The target is a STAS domain-containing protein from Cerasicoccus.

Target sequence: MITAENTNGTLILTIEARTLEAANAVAIKQAMQEAIGTPGGAVVVDLRQVELIDSAGVGVLLGINKYNQEKVALRNAGREVMSVLKLLRLQRLLLIEGA

Starting binder: SLKKELDKLFKEFFNVVAELGKKANDDDEEIVSEAQEYLIEVADIYLDVSQSNNPEELKEAIKEIRKYLKKVKKLLEEVIKRNQ

Predicted complex (target, then binder):
Amino acid sequence: MITAENTNGTLILTIEARTLEAANAVAIKQAMQEAIGTPGGAVVVDLRQVELIDSAGVGVLLGINKYNQEKVALRNAGREVMSVLKLLRLQRLLLIEGA
Amino acid sequence: SLKKELDKLFKEFFNVVAELGKKANDDDEEIVSEAQEYLIEVADIYLDVSQSNNPEELKEAIKEIRKYLKKVKKLLEEVIKRNQ
Repeated sequence: MITAENTNGTLILTIEARTLEAANAVAIKQAMQEAIGTPGGAVVVDLRQVELIDSAGVGVLLGINKYNQEKVALRNAGREVMSVLKLLRLQRLLLIEGA
Repeated sequence: SLKKELDKLFKEFFNVVAELGKKANDDDEEIVSEAQEYLIEVADIYLDVSQSNNPEELKEAIKEIRKYLKKVKKLLEEVIKRNQ
């Protein structure tokens, strides 16, 4: 479950779930890939609603970044999500907006 | 079951990468980068087959993730040695 919106040439993908985890990871990844379509554009993933992320959820973010072939920006990641990303040192691999 | 083994293996892999990130310092950037590349590949494998009921696909994914797990454990050992 995601919402896709184009704003000023940027595709903004909002994850419409309070968790990004094994139970919904495949569905969310597929929806984001479908919304992106042709790789290479400017994409932002908005994490404002995501309160928890597990290993599968991290896999979704890494997979979308790889699929798009251009770095995907992460927007509005909460404290818990940021803690996981920092633990894995992923803040250099994933573009975090406002950093 | 094969799905249970796959889930356990992916969690173990994730935990090793997390431990590596915890123990690494600024001098270990190349080792961290290599572990992150393995995480990207393992996550792709896992998500591709996580909803599969095909035993052959599950067995192949388990075999591949075990190979990556051996590699990332060696990287963790290297980080531990370098930072003793």

All structures and outcomes here are computed predictions, not measurements.

Q: The starting binder is the first reference, and its I40 rests against target L62 and L93. Is a design with I to D at position 40 predicted to bind better?

A: No, predicted worse, so the reference stays. D40 forms a salt bridge with target K66 but leaves both leucines, and a charge probably suits their greasy surface poorly.

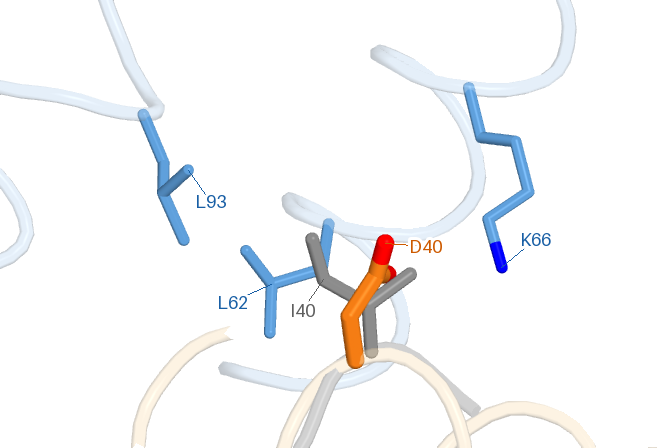
I to D at position 40, with the old side chain gray, the new one orange, and target L62, K66 and L93 blue. In every panel, a dashed line is a polar contact in that particular model; the description keeps to bonds found in a majority of the models.

Q: Binder L47 covers target G59 and V60, while Q51 touches target V26 and S50 grazes it. With L to F at position 47, S to E at 50 and Q to F at 51, is predicted binding tightened or loosened?

A: Greatly loosened, by the look of it. F47 meets target A25, V26, A56 and G59 but leaves V60, while E50 and F51 touch V26. Binder D44 loses its salt bridge to target K29. The ring at 47 may be too bulky, though no replacement is isolated.

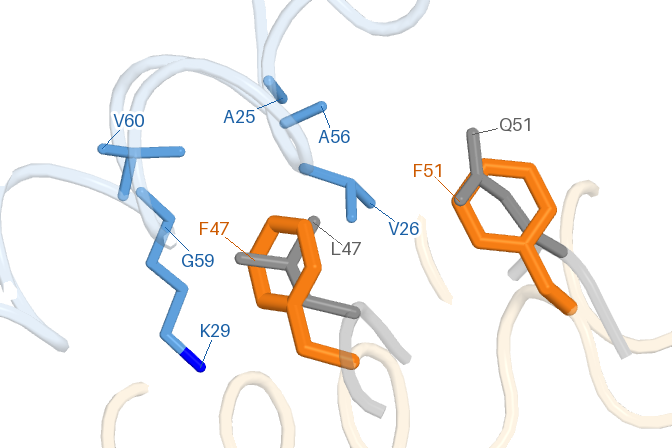
L to F at position 47 and Q to F at 51, near target V26, G59 and V60.

Q: Binder F14 contacts target S55, V58 and L88, and K22 brushes target L87 and R89. Binder Q36 touches target L90 and hydrogen-bonds to the backbone of L88 and R89. With F to Y at position 14, K to Q at 22 and Q to L at 36, which word fits predicted binding: stronger or weaker?

A: Stronger, and this design becomes the reference. Y14 keeps the same partners, Q22 settles against target L87, and L36 lies against target R89, R92 and L93. Binder E29 gains a backbone hydrogen bond with target R92. Added packing may outweigh the lost hydrogen bonds, but the credit cannot be divided.

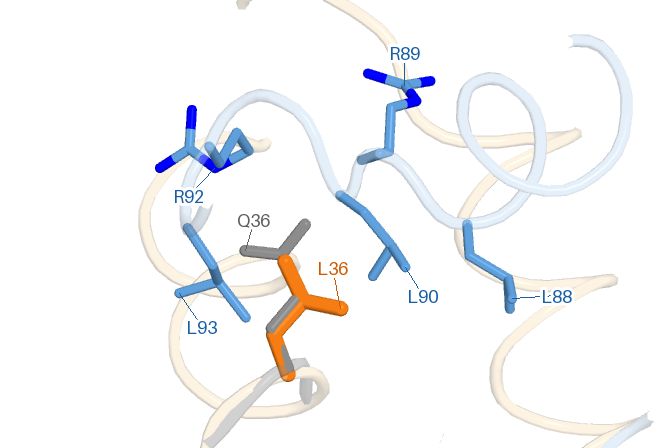
Q to L at position 36, with target L88, R89, L90, R92 and L93.

Q: Binder F10 sits against target S55. Is L in its place, F to L at position 10, predicted to be favourable or unfavourable for binding?

A: Strongly unfavourable. L10 still touches S55, so the contacts leave this unexplained. Perhaps a flat ring covers the spot better.

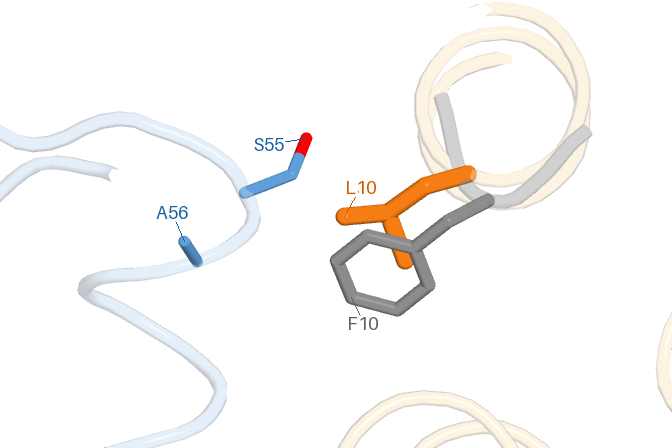
F to L at position 10, beside target S55 and A56.

Q: Binder Q51, in a loop, touches target V26. Is Q to L at position 51 predicted to make a better binder?

A: No, predicted comparable, and it is not kept. L51 still touches V26, and binder I40 reaches target K66. Extra hydrophobicity here seems to add little.

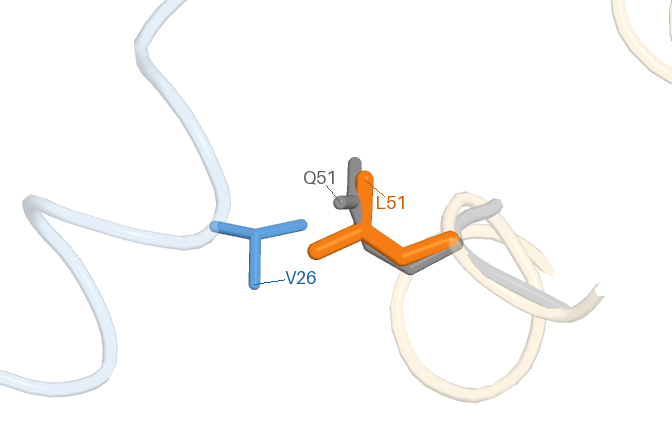
Q to L at position 51, beside target V26.

Q: With F to K at position 10, replacing the ring that lies on target S55, is predicted binding tightened or loosened?

A: Loosened sharply, it appears. No reliable bound arrangement emerges, so contacts cannot be read. A flexible, charged chain is probably a poor substitute for the ring.

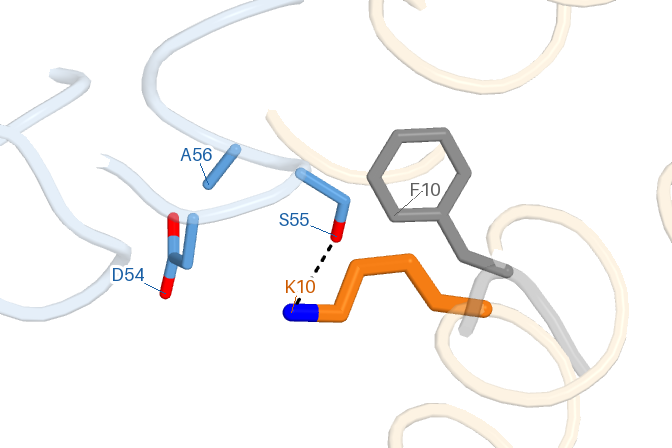
F to K at position 10, with target D54, S55 and A56.

Q: Binder A18 contacts target L87, and A43 just reaches target G59. With A to G at position 18 and A to L at 43, is binding expected to be stronger or weaker?

A: Much weaker, and the binder cannot be placed with confidence. Glycine could destabilise the first helix, or leucine could crowd the target near G59.

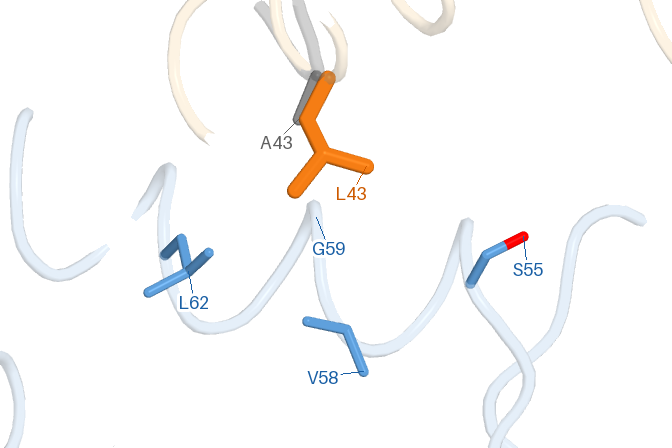
A to L at position 43, with target S55, V58, G59 and L62.

Q: Binder I40 meets target L62 and L93, and L47 meets target G59 and V60. Are I to K at position 40 and L to M at 47 together favourable or unfavourable for predicted binding?

A: Very unfavourable. K40 retains only target L93, and M47 trades target V60 for K29. New contacts elsewhere, including a hydrogen bond from binder Q51 to target Q30, apparently cannot offset the disturbed hydrophobic packing.

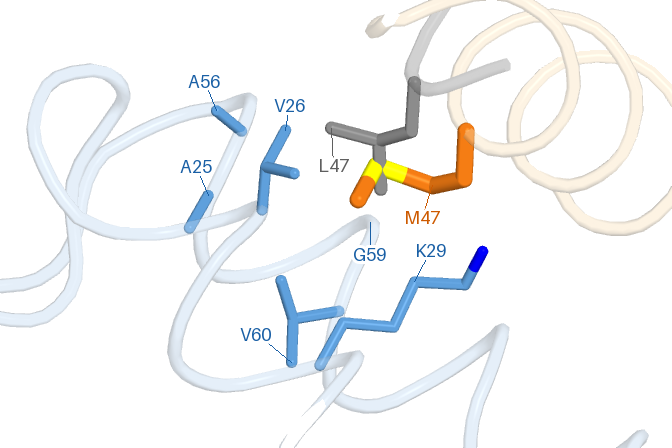
L to M at position 47, near target K29, G59 and V60.

Q: Binder G21 makes a backbone hydrogen bond with target R89. Is the design with G to M at position 21 predicted to be the better binder?

A: Yes, predicted better, and it becomes the reference. M21 keeps that bond and nestles against target L88 and R89. It probably fills space that glycine left empty, although binder V17 and A18 ease away from target L88 and L87.

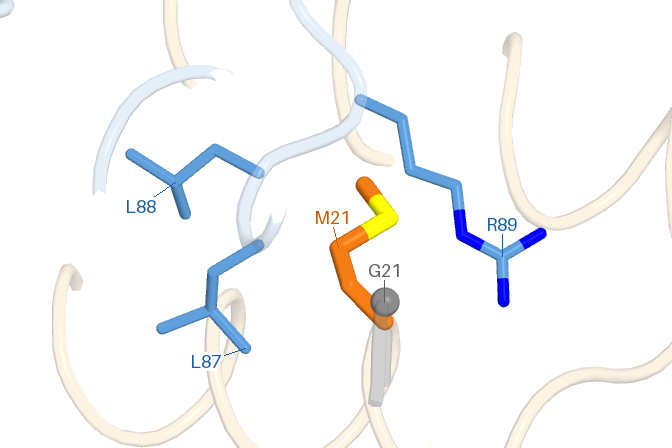
G to M at position 21, with target L87, L88 and R89.

Q: Binder Y14 lies across target S55, V58 and L88, and S33 hydrogen-bonds to target R92. With Y to N at position 14 and S to E at 33, is modelled binding tightened or loosened?

A: Loosened a great deal. N14 hydrogen-bonds to target S55 but abandons V58 and L88, while E33 forms a salt bridge with target R92. Losing the ring's hydrophobic cover is the likelier cause.

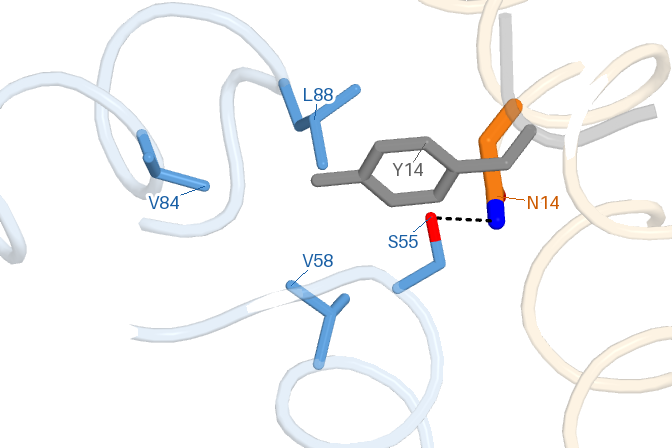
Y to N at position 14, with target S55, V58, V84 and L88.

Q: Binder F10 rests on target S55, and S33 hydrogen-bonds to target R92. Pick the word for predicted binding after F to Y at position 10 and S to D at 33: stronger or weaker?

A: Stronger, and both enter the reference. Y10 keeps its packing and adds a hydrogen bond to the backbone of target S55. D33 forms a salt bridge with target R92, which loses its backbone bond with binder E29 and its packing with V32. Either new polar interaction could explain the gain.

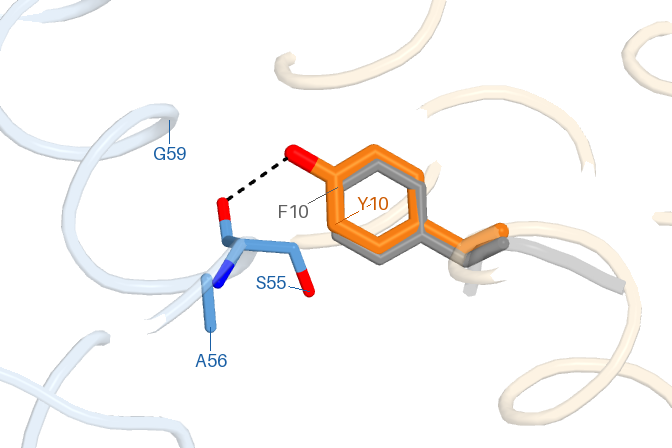
F to Y at position 10, with target S55, A56 and G59.

Q: Binder E29 leans on target R92, and Q51 on target V26. Are E to D at position 29 and Q to E at 51 predicted to favour or disfavour binding?

A: Neither; the pair looks neutral and is not kept. E51 stays on V26, and D29 adds a salt bridge to R92, perhaps redundant because binder D33 already supplies one.

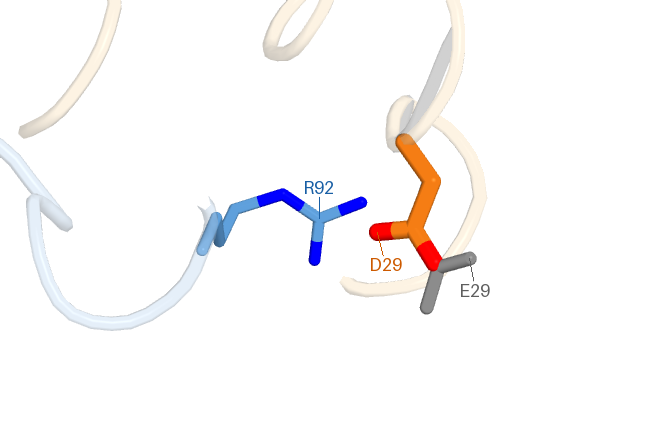
E to D at position 29, beside target R92.

Q: Binder I40 touches target L62 and L93. Is I to T at position 40 predicted to improve binding?

A: No, predicted comparable, so isoleucine stays. T40 contacts target L62 and K66, and binder A43 settles onto target G59. A smaller, uncharged side chain seems tolerable where aspartate is costly.

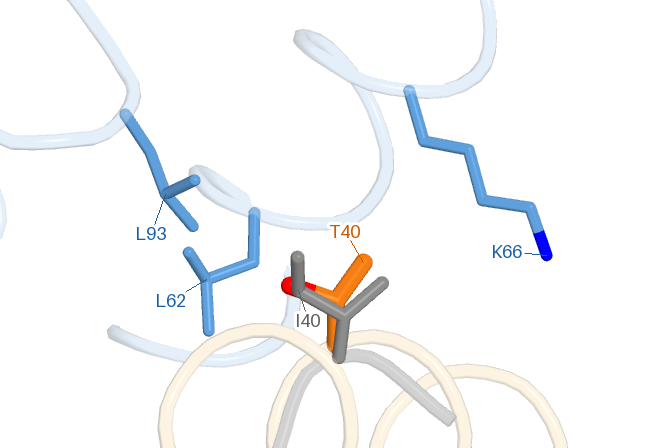
I to T at position 40, with target L62, K66 and L93.

Q: Binder A18 now skims target L88, while K59, in the third helix, has no lasting target contact. With A to V at position 18 and K to R at 59, is predicted binding tightened or loosened?

A: Seemingly neither, and the reference stands. V18 reaches target L87, apparently to little effect, and R59 remains off the interface.

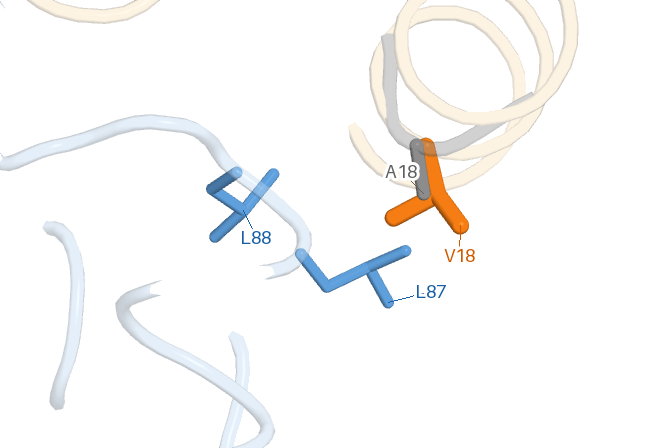
A to V at position 18, beside target L87 and L88.

Q: Binder S1 and R66 have no steady target partners, and A18 grazes target L88. With S to N at position 1, A to V at 18 and R to K at 66, is expected binding stronger or weaker?

A: Neither; about equal, so none is kept. V18 again meets target L87 and the other two stay unengaged, further suggesting that this contact is worth little.

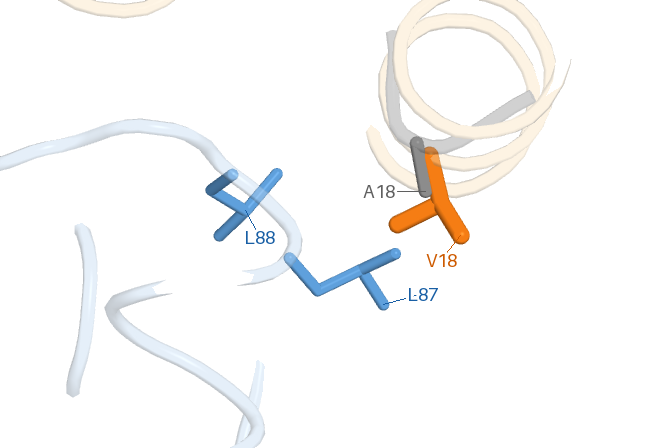
A to V at position 18, with target L87 and L88.

Q: Binder Y10 touches and hydrogen-bonds to target S55, E29 leans on target R92, and A43 brushes target G59. Are Y to W at position 10, E to A at 29 and A to R at 43 favourable or unfavourable for predicted binding?

A: Highly unfavourable, with no dependable model of the complex. Tryptophan or arginine may be too large for its site, but their effects cannot be separated from the loss of E29.

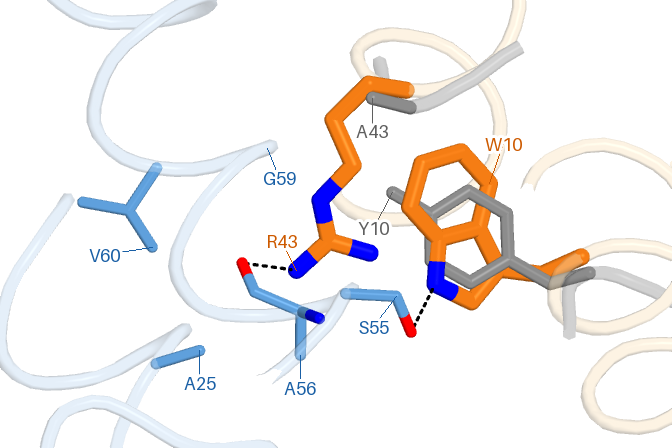
Y to W at position 10 and A to R at 43, near target S55, A56 and G59.

Q: Binder Y10 engages target S55, V17 skims target L88, and M21 lies against target L88 and R89. Is a design with Y to R at position 10, V to I at 17 and M to L at 21 predicted to bind better?

A: No, predicted far worse. R10 forms a salt bridge with target D54 and a hydrogen bond with S55, while I17 remains marginal. L21 keeps its backbone bond to target R89 but loses the packing there, and binder Y14 slips off target V58. Polar bonds seemingly cannot replace the lost packing.

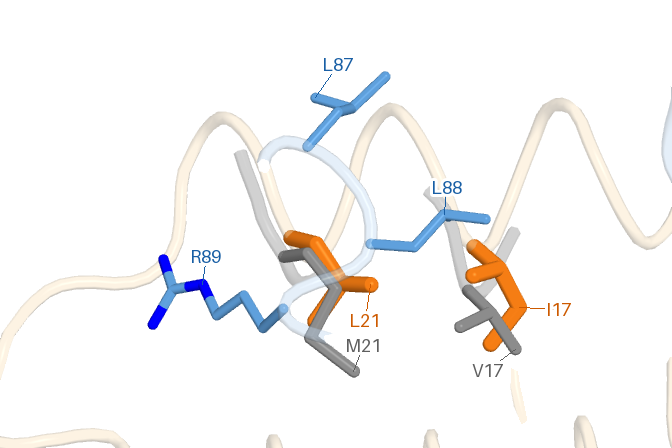
M to L at position 21 and V to I at 17, with target L87, L88 and R89.

Q: Binder L47 covers target G59 and V60. With L to K at position 47, is computed binding tightened or loosened?

A: Greatly loosened, by the look of it. K47 lies against target K29, and the two positive charges probably repel. Binder D44 loses its salt bridge to that lysine, and I40 leaves target L62.

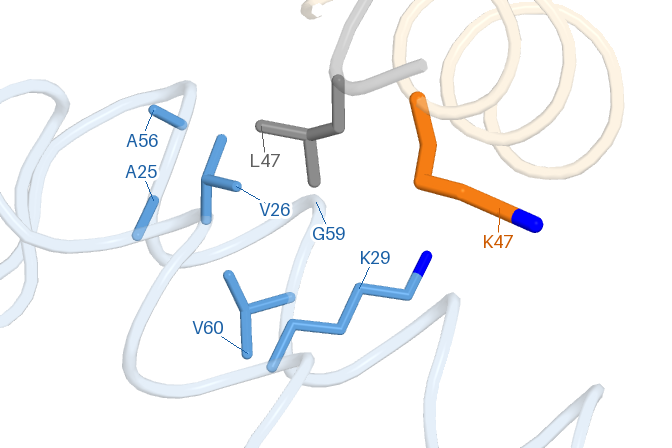
L to K at position 47, near target K29, G59 and V60.

The best design, predicted to bind far better than the start, carries F to Y at positions 10 and 14, G to M at 21, K to Q at 22, S to D at 33 and Q to L at 36.

Final binder: SLKKELDKLYKEFYNVVAELMQKANDDDEEIVDEALEYLIEVADIYLDVSQSNNPEELKEAIKEIRKYLKKVKKLLEEVIKRNQ

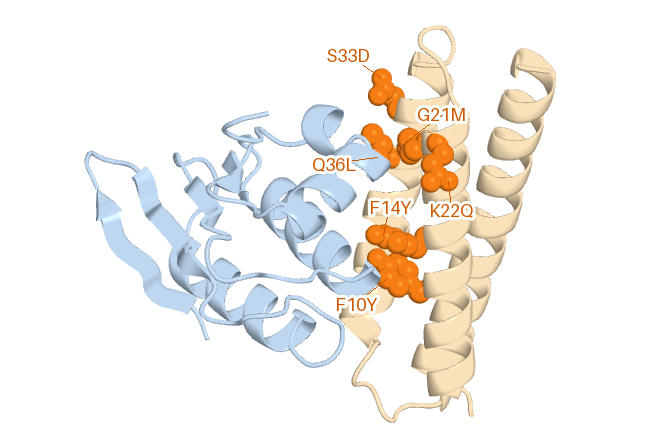
The final complex, with the target pale blue, the binder pale orange and the replaced side chains as orange spheres.

The predictions favour aromatic rings at binder positions 10 and 14, covering target S55, V58 and L88, with tyrosine at 10 also reaching the target backbone. They favour methionine at 21 against target L88 and R89, the only gain traced to a single replacement. Along the second helix they favour leucine at 47 over target G59 and V60, and an uncharged residue at 40 beside target L62. Leucine at 36 and aspartate at 33, both meeting target R92, belong to successful combinations, while binder E41 and D44 pair with target K66, and D44 also with K29.

The predictions argue against removing either ring, placing charge at 40 or 47 and, less certainly, adding bulk at 43. A new salt bridge appears to be poor compensation for lost packing.